Shaping a minibinder for a halobacterial Nudix protein

How can a small helical protein cover a surface where oily side chains lie among charged ones? Nonpolar groups gain from being buried, while charges pay for leaving water unless they find a partner. This site, on a Nudix hydrolase domain-containing protein from Halobacteria, mixes both kinds.

Target sequence: MTEFESVAAKVDSHAAVGITNDDGEVLLMNDGSHGWTLIAFPVDPTEDWTAVTRQEAESLLDVTVVLERIETVRRIDFHPESDNDQRFSIYHVIFNASIEGDVVVAESETTTDEDLTLKWFDSVPDNQEDEVADDIERFLEA

Starting binder sequence: SFRKEVMKIAYKTLEYAMENGDVKKAIEILKELIKEAEERGDEESLELAEILRPMYLFVLFIL

Co-folded model of the target and the binder:
Amino acid sequence: MTEFESVAAKVDSHAAVGITNDDGEVLLMNDGSHGWTLIAFPVDPTEDWTAVTRQEAESLLDVTVVLERIETVRRIDFHPESDNDQRFSIYHVIFNASIEGDVVVAESETTTDEDLTLKWFDSVPDNQEDEVADDIERFLEA
Amino acid sequence: SFRKEVMKIAYKTLEYAMENGDVKKAIEILKELIKEAEERGDEESLELAEILRPMYLFVLFIL
């Protein structure tokens, strides 16, 4: 088993959730590692993706969450180091979702004492990688 | 070889990000390696960029 395959086997695929409000804003999270991104959760590939994503989103947001549809699926295919290594893929799935209730969001743009913050954005945050910005833009307007 | 040296850097970068949780540096390094490979433009370098891109996306979206 190669070093890369050993490391990658420890990380699950992920599901992300795009949630908008009536003002056309998208709900983003900041956990201190990636800046502002769509809310996202690890999902074991053998689990029910929609059930797990809904449950995790409801737990995080403390409101009812309805997954409406899959917005995008991204497959990340790793290149094996040798012919004996098995090809390996992980997935990043973005759901479109709606909520019932009010989400508690941060008033401050900085979180020196928080592990994770939530905020509504009417535009893509500054300093995002193109790929992250593209995912967020899907939820701001056509 | 050039490919071997680049892949050694890429794996060390990934290992560091996973151990320390600071993914920003890993994103910068992997992006720079991909950009350099693409700018070189020869067959071997373009293949290398294709190998590196999944590692970059992994750090960006999964880590």
């Amino acid at each position: 088993m190669t070093e890369f395959e050993s490391v990658a086997a420890k990380v699950d695929s992920h599901a992300a959730v795009g949630i908008t409000n009536d003002d056309g804003e998208v709900l983003l999270m900041n956990d201190g590692s990636h800046g502002w991104t769509l809310i996202a959760f690890p999902v074991d590939p053998t689990e029910d993706w929609t059930a797990v994503t809904r449950q995790e989103a409801e737990s995080l947001l403390d409101v009812t969450v309805v997954l409406e549809r899959i917005e995008t699926v991204r497959r990340i295919d790793f290149h094996p180091e040798s012919d004996n290594d098995q090809r390996f893929s992980i997935y990043h799935v973005i759901f479109n979702a709606s909520i019932e209730g009010d989400v508690v969001v941060a008033e401050s743009e900085t979180t020196t004492d928080e592990d994770l913050t939530l905020k509504w954005f009417d535009s893509v945050p500054d300093n995002q990688e193109d790929e992250v910005a593209d995912d967020i833009e899907r939820f701001l307007e056509a | 070889s050039f490919r071997k040296e680049v892949m050694k850097i890429a794996y060390k970068t990934l290992e560091y990000a996973m151990e320390n949780g600071d993914v920003k540096k890993a994103i910068e390094i992997l992006k720079e390696l991909i950009k350099e490979a693409e700018e070189r433009g020869d067959e071997e370098s373009l293949e290398l960029a294709e190998i590196l891109r999944p590692m970059y996306l992994f750090v960006l979206f999964i880590l």

All structures and outcomes here are computed predictions, not laboratory measurements. Mutations are always in the binder, and target residues are marked as such. Each variant is compared with the parent sequence, the best design so far, and replaces it only by scoring above it.

Problem: Y11, in helix 1, touches target F4 and hydrogen-bonds to target E81. What does Y11->R do?

Solution: The variant scores about level with the parent sequence. R11 meets target T2 and forms a salt bridge with target E81, perhaps offsetting the lost aromatic contact.

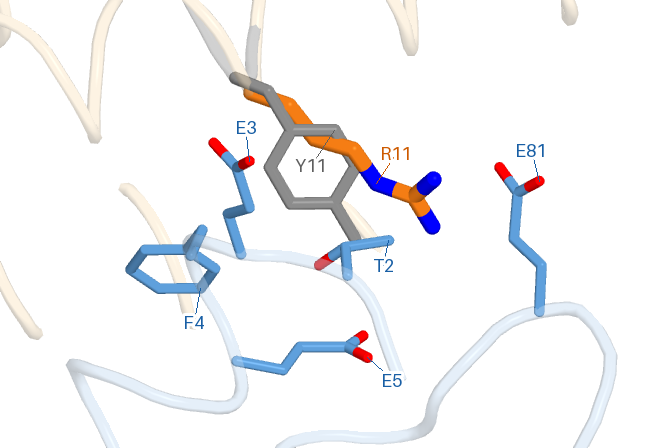
Y11->R beside target T2, F4 and E81, with the old side chain gray, the new one orange and target residues blue. Dashes in these pictures mark polar contacts in a single prediction; some don't hold up in repeat predictions, and the text doesn't count them.

Problem: F58, in helix 3, rests against target V11, F78 and I90. What if it shrinks along with Y11, in Y11->G/F58->V?

Solution: The result is roughly a tie. G11 only grazes target E3, V58 contacts target I76 and F78, and binder M7 reaches target F4. Such repacking may compensate for removing both rings.

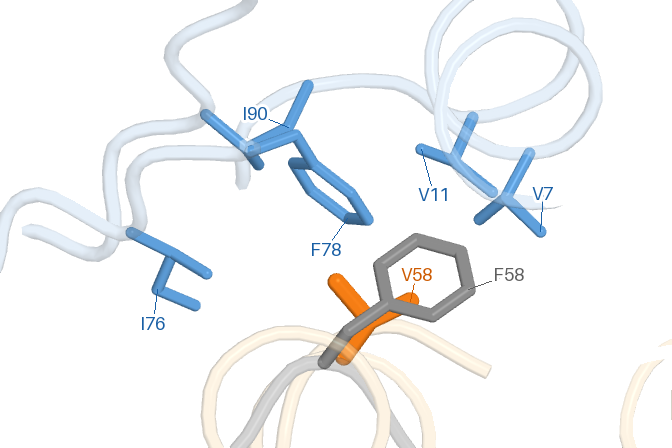
F58->V among target V11, I76, F78 and I90.

Problem: E15, in helix 1, has no steady partner, while R53, in helix 3, forms a salt bridge with target E131. How does E15->I/R53->K fare?

Solution: It scores about the same. I15 touches target E3, and K53 loses the bridge. Either these changes cancel or neither matters much.

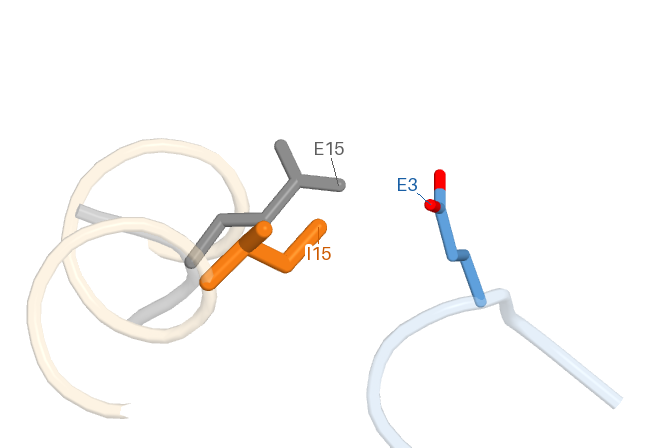
E15->I next to target E3.

Problem: Like E15, E47 in helix 3 lacks a steady target contact. What comes of E15->D/E47->R?

Solution: This variant scores above the parent sequence and replaces it. D15 forms a salt bridge with target K10, while R47 just brushes target H79. Binder Y11 shifts its hydrogen bond from target E81 to the backbone of target H79. The shorter acid may position its charge better, but neither mutation is tested alone.

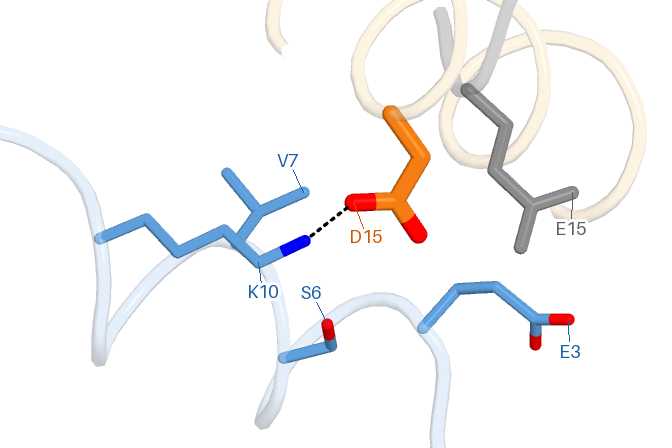
E15->D with target E3, S6, V7 and K10.

Problem: In helix 1, K12 now touches target E3, and E19 pairs with target K10. Where does K12->R/E19->R land?

Solution: It scores below the parent sequence. Neither arginine finds a steady partner, and binder Y11 loses its contacts with target E3 and V7 and its backbone bond to target H79. Reversing a charge beside target K10 is a plausible cause, though K12->R may contribute.

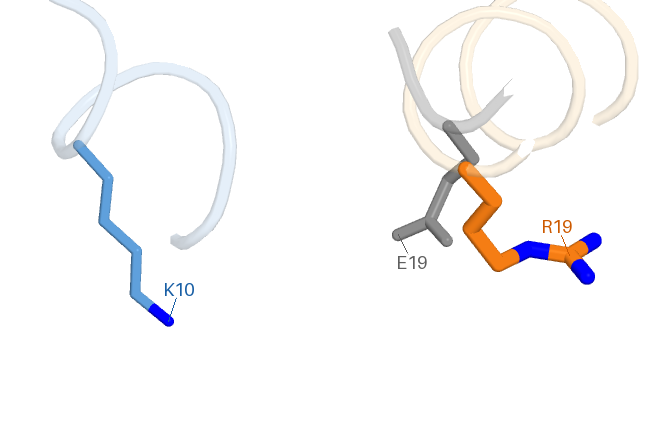
E19->R near target K10.

Problem: I51, in helix 3, lies against target H79. What is the effect of I51->N?

Solution: The variant scores below its parent. N51 hardly reaches the histidine, and the bridge from binder E19 to target K10 disappears. A polar amide probably covers the ring less well than isoleucine does.

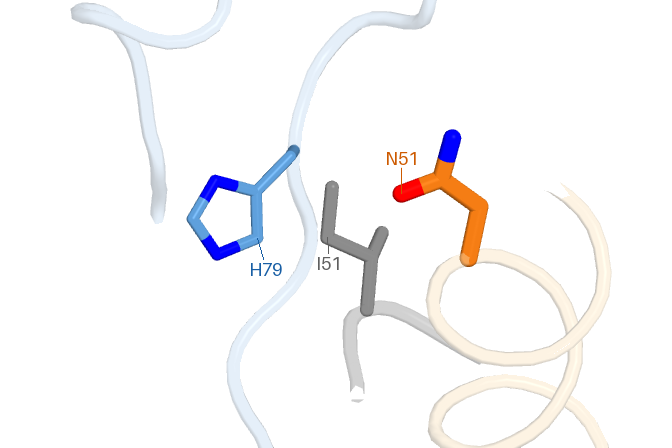
I51->N beside target H79.

Problem: M7, in helix 1, contacts target E81, and K31, in helix 2, forms a salt bridge with target E129. What happens with M7->K/K31->Q?

Solution: It scores far below the parent sequence. K7 gains a salt bridge to target D83 and a hydrogen bond to the backbone of target E81. However, Q31 offers target E129 only a hydrogen bond, and binder I27 loses touch with that acid. Loosening the hold on target E129 may outweigh the gains, although the mutations are not separated.

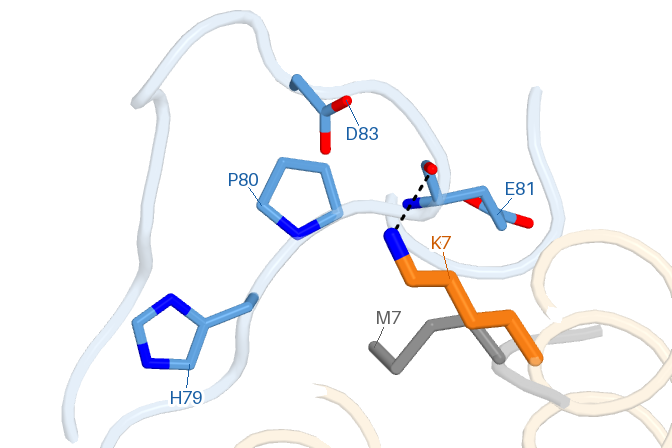
M7->K with target H79, P80, E81 and D83.

Problem: In helix 3, P54 touches target I76 and D77, and F58 still meets target V11, F78 and I90. How does P54->A/F58->I compare?

Solution: The pair scores above the parent sequence and is carried forward. Both new residues contact target F78, and I58 retains target I90. Binder L57 gains target I76, though Y11 lets go of target H79 and E81. Alanine restores the backbone hydrogen-bond donor that proline lacks, so a more regular helix may help, as may the fit of isoleucine.

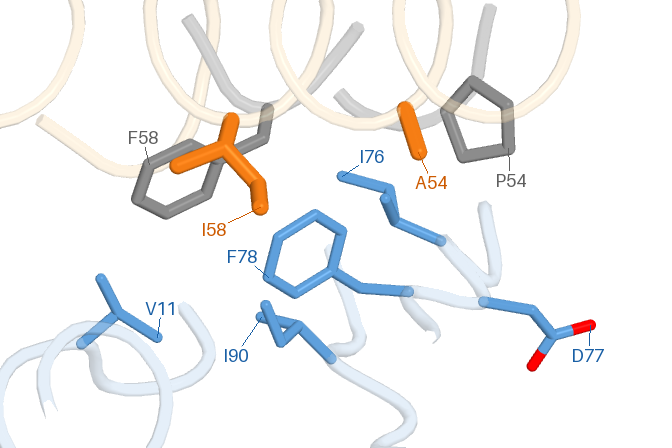
P54->A/F58->I against target V11, I76, D77, F78 and I90.

Problem: In this parent sequence, R53 has no steady target contact. What follows from R53->Y?

Solution: The variant scores far below, and the prediction cannot place it reliably on the target. The contacts do not explain why. Since lysine is tolerated here in an earlier variant, positive charge near this acidic surface may matter.

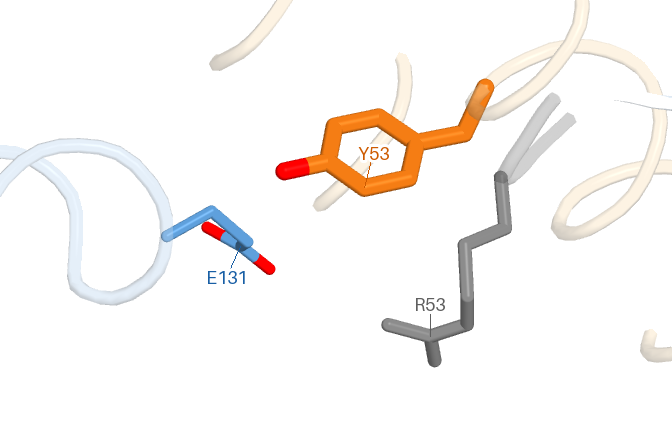
R53->Y near target E131, with the variant superimposed on the parent's pose.

Problem: M7 contacts target E81, while L63, at the binder's tail, only skims target V11 and H34. What does M7->I/L63->H bring?

Solution: It scores below the parent sequence. I7 keeps target E81 and H63 finds target H14, but binder L60 and F61 both lose target V132, and F61 also loses target E131. The new tail contact may pull the end of helix 3 out of position, though I7 could share the blame.

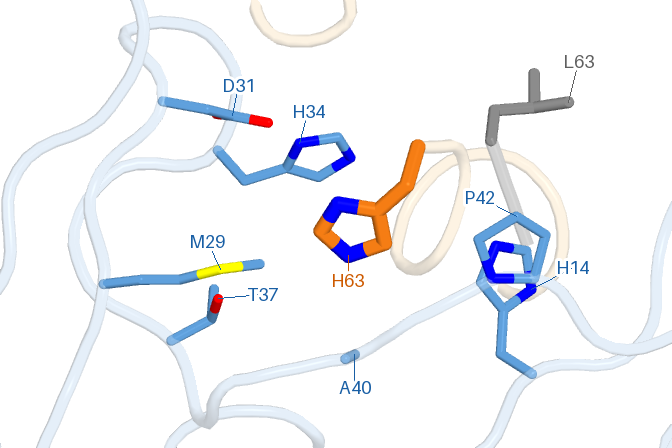
L63->H near target H14 and H34, with the old binder superimposed on the new pose.

Problem: L14, in helix 1, touches target V7. How does L14->F turn out?

Solution: Scoring above its parent, this variant becomes the new parent sequence. F14 spans target V7, K10 and V11, suggesting that the larger ring covers this target helix more fully. Binder D15 regains its bridge to target K10, and binder R3 and I51 engage target P80, while I51 leaves target H79 and E81. Here a single mutation earns the credit.

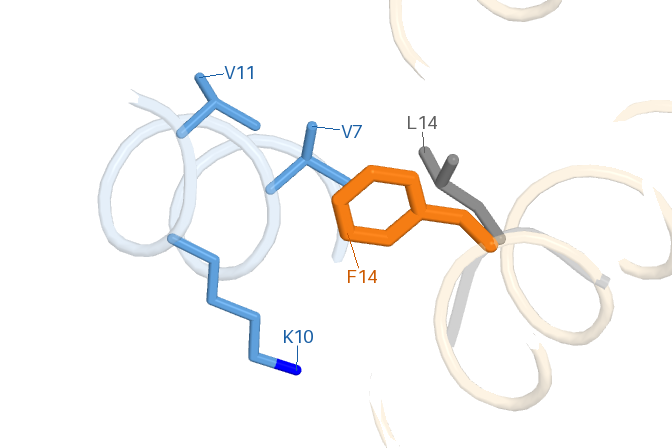
L14->F against target V7, K10 and V11.

Problem: A54 now makes only glancing contact with target I76, D77 and F78. Farther along helix 3, F61 sits among target R74, H92, E131, V132 and D135. What about A54->P/F61->L?

Solution: This scores far below the parent sequence. P54 contacts target D77 and F78, but L61 keeps only target R74 and H92. Leucine probably underfills the space the ring occupies, and proline may also strain the helix.

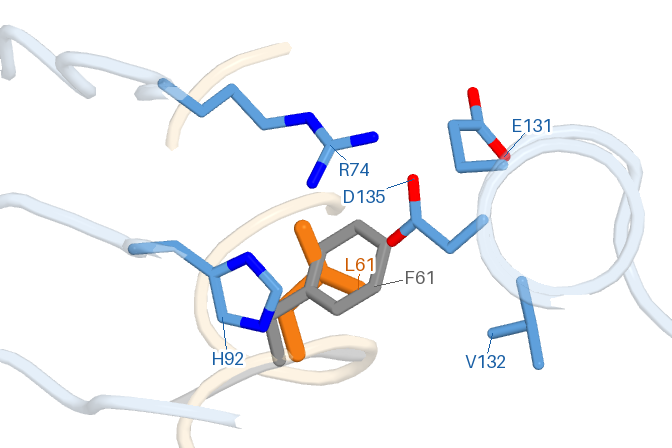
F61->L among target R74, H92, E131, V132 and D135.

Problem: In helix 3, L57 contacts target I76 and E131, and L60 contacts target E129 and V132. Where does L57->H/L60->M stand?

Solution: The variant scores far below its parent. H57 hydrogen-bonds to target E131 and M60 also touches it, while binder Y56 loses its hold on that acid and F61 loses target D135. The new side chains may displace better interactions made by their neighbors.

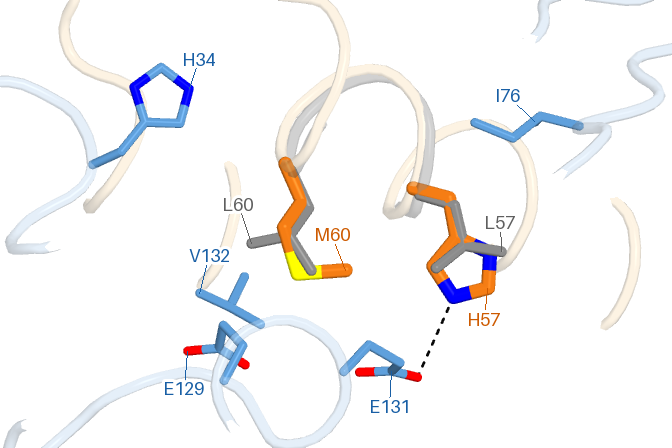
L57->H/L60->M with target I76, E129, E131 and V132.

Problem: R3, in helix 1, hydrogen-bonds to the backbone of target P80, and loop residue G21 grazes target S33. What does R3->K/G21->T do?

Solution: It scores about level, so the parent sequence stays. K3 keeps the hydrogen bond and adds a salt bridge to target E81, while T21 remains peripheral. New backbone hydrogen bonds also reach target S33 and H34. Such polar gains may do little more than replace bonds to water.

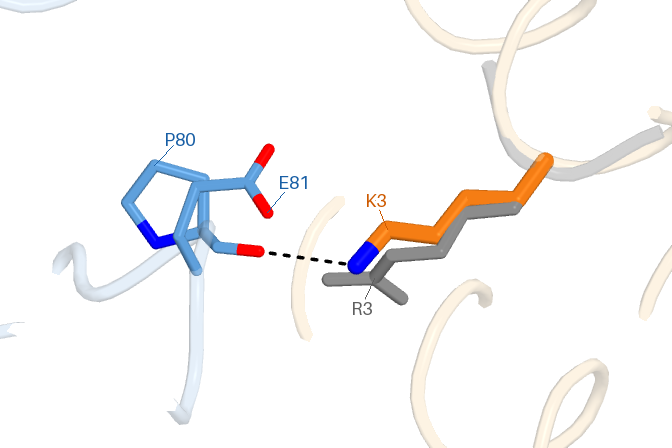
R3->K beside target P80 and E81.

Problem: I62, at the end of helix 3, touches target V11, H14 and I90. How does I62->S fare?

Solution: There is no clear change. S62 hydrogen-bonds to the backbone of target D12, and binder I58 picks up target V11, which may make up for the lost packing.

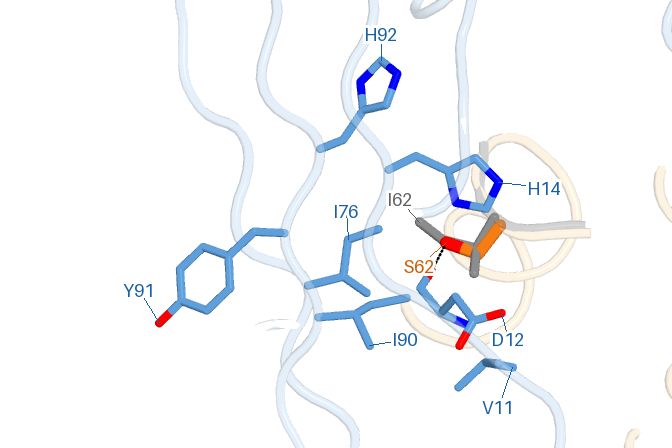
I62->S near target V11, D12, H14 and I90.

Problem: Starting from those same isoleucine contacts, what does I62->L do?

Solution: It scores about even with the parent sequence, which is retained. L62 reaches target S13, H14, I76, I90 and H92. Broader contact brings no evident benefit, suggesting a tolerant position.

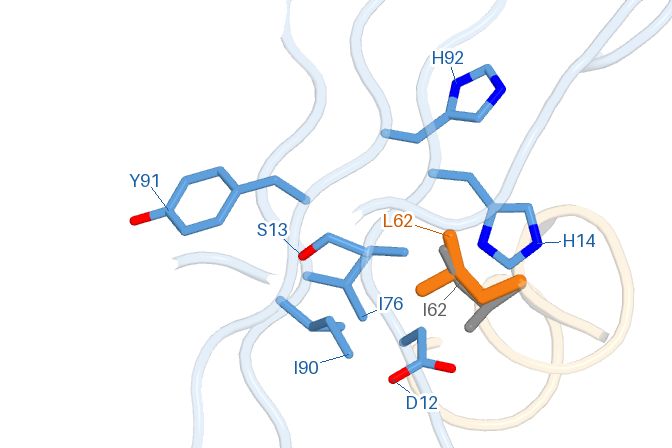
I62->L among target S13, H14, I76, I90 and H92.

The best design overall carries L14->F/E15->D/E47->R/P54->A/F58->I. It scores far above the starting binder, and its interface is predicted with confidence.

Final sequence: SFRKEVMKIAYKTFDYAMENGDVKKAIEILKELIKEAEERGDEESLRLAEILRAMYLIVLFIL

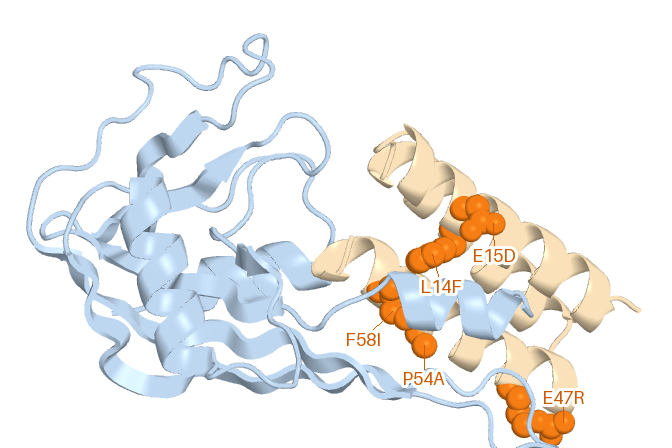
The final complex, with the target pale blue, the binder pale orange and side chains that differ from the start as orange spheres.

The predictions favor a nonpolar face on helix 3: L57 and I58 over the target strand bearing I76 and F78, L60 against target V132, and aromatic F61 between target R74, H92 and the helix bearing target D135. They also favor alanine at binder position 54, though the evidence for all these positions comes from paired mutations. Single mutations support a large ring at position 14, facing target V7, K10 and V11, and a hydrophobic side chain at 51.

Around this core, the predictions favor complementary charges: binder acids at 15 and 19 near target K10, lysine at 31 for target E129, and a basic residue at 53 near target E131, which also accepts a hydrogen bond from binder Y56. Binder positions 11 and 62 appear permissive. The changes to avoid are those that remove these charges, shrink F61, or add a polar contact at the expense of the packing around target E131 and V132.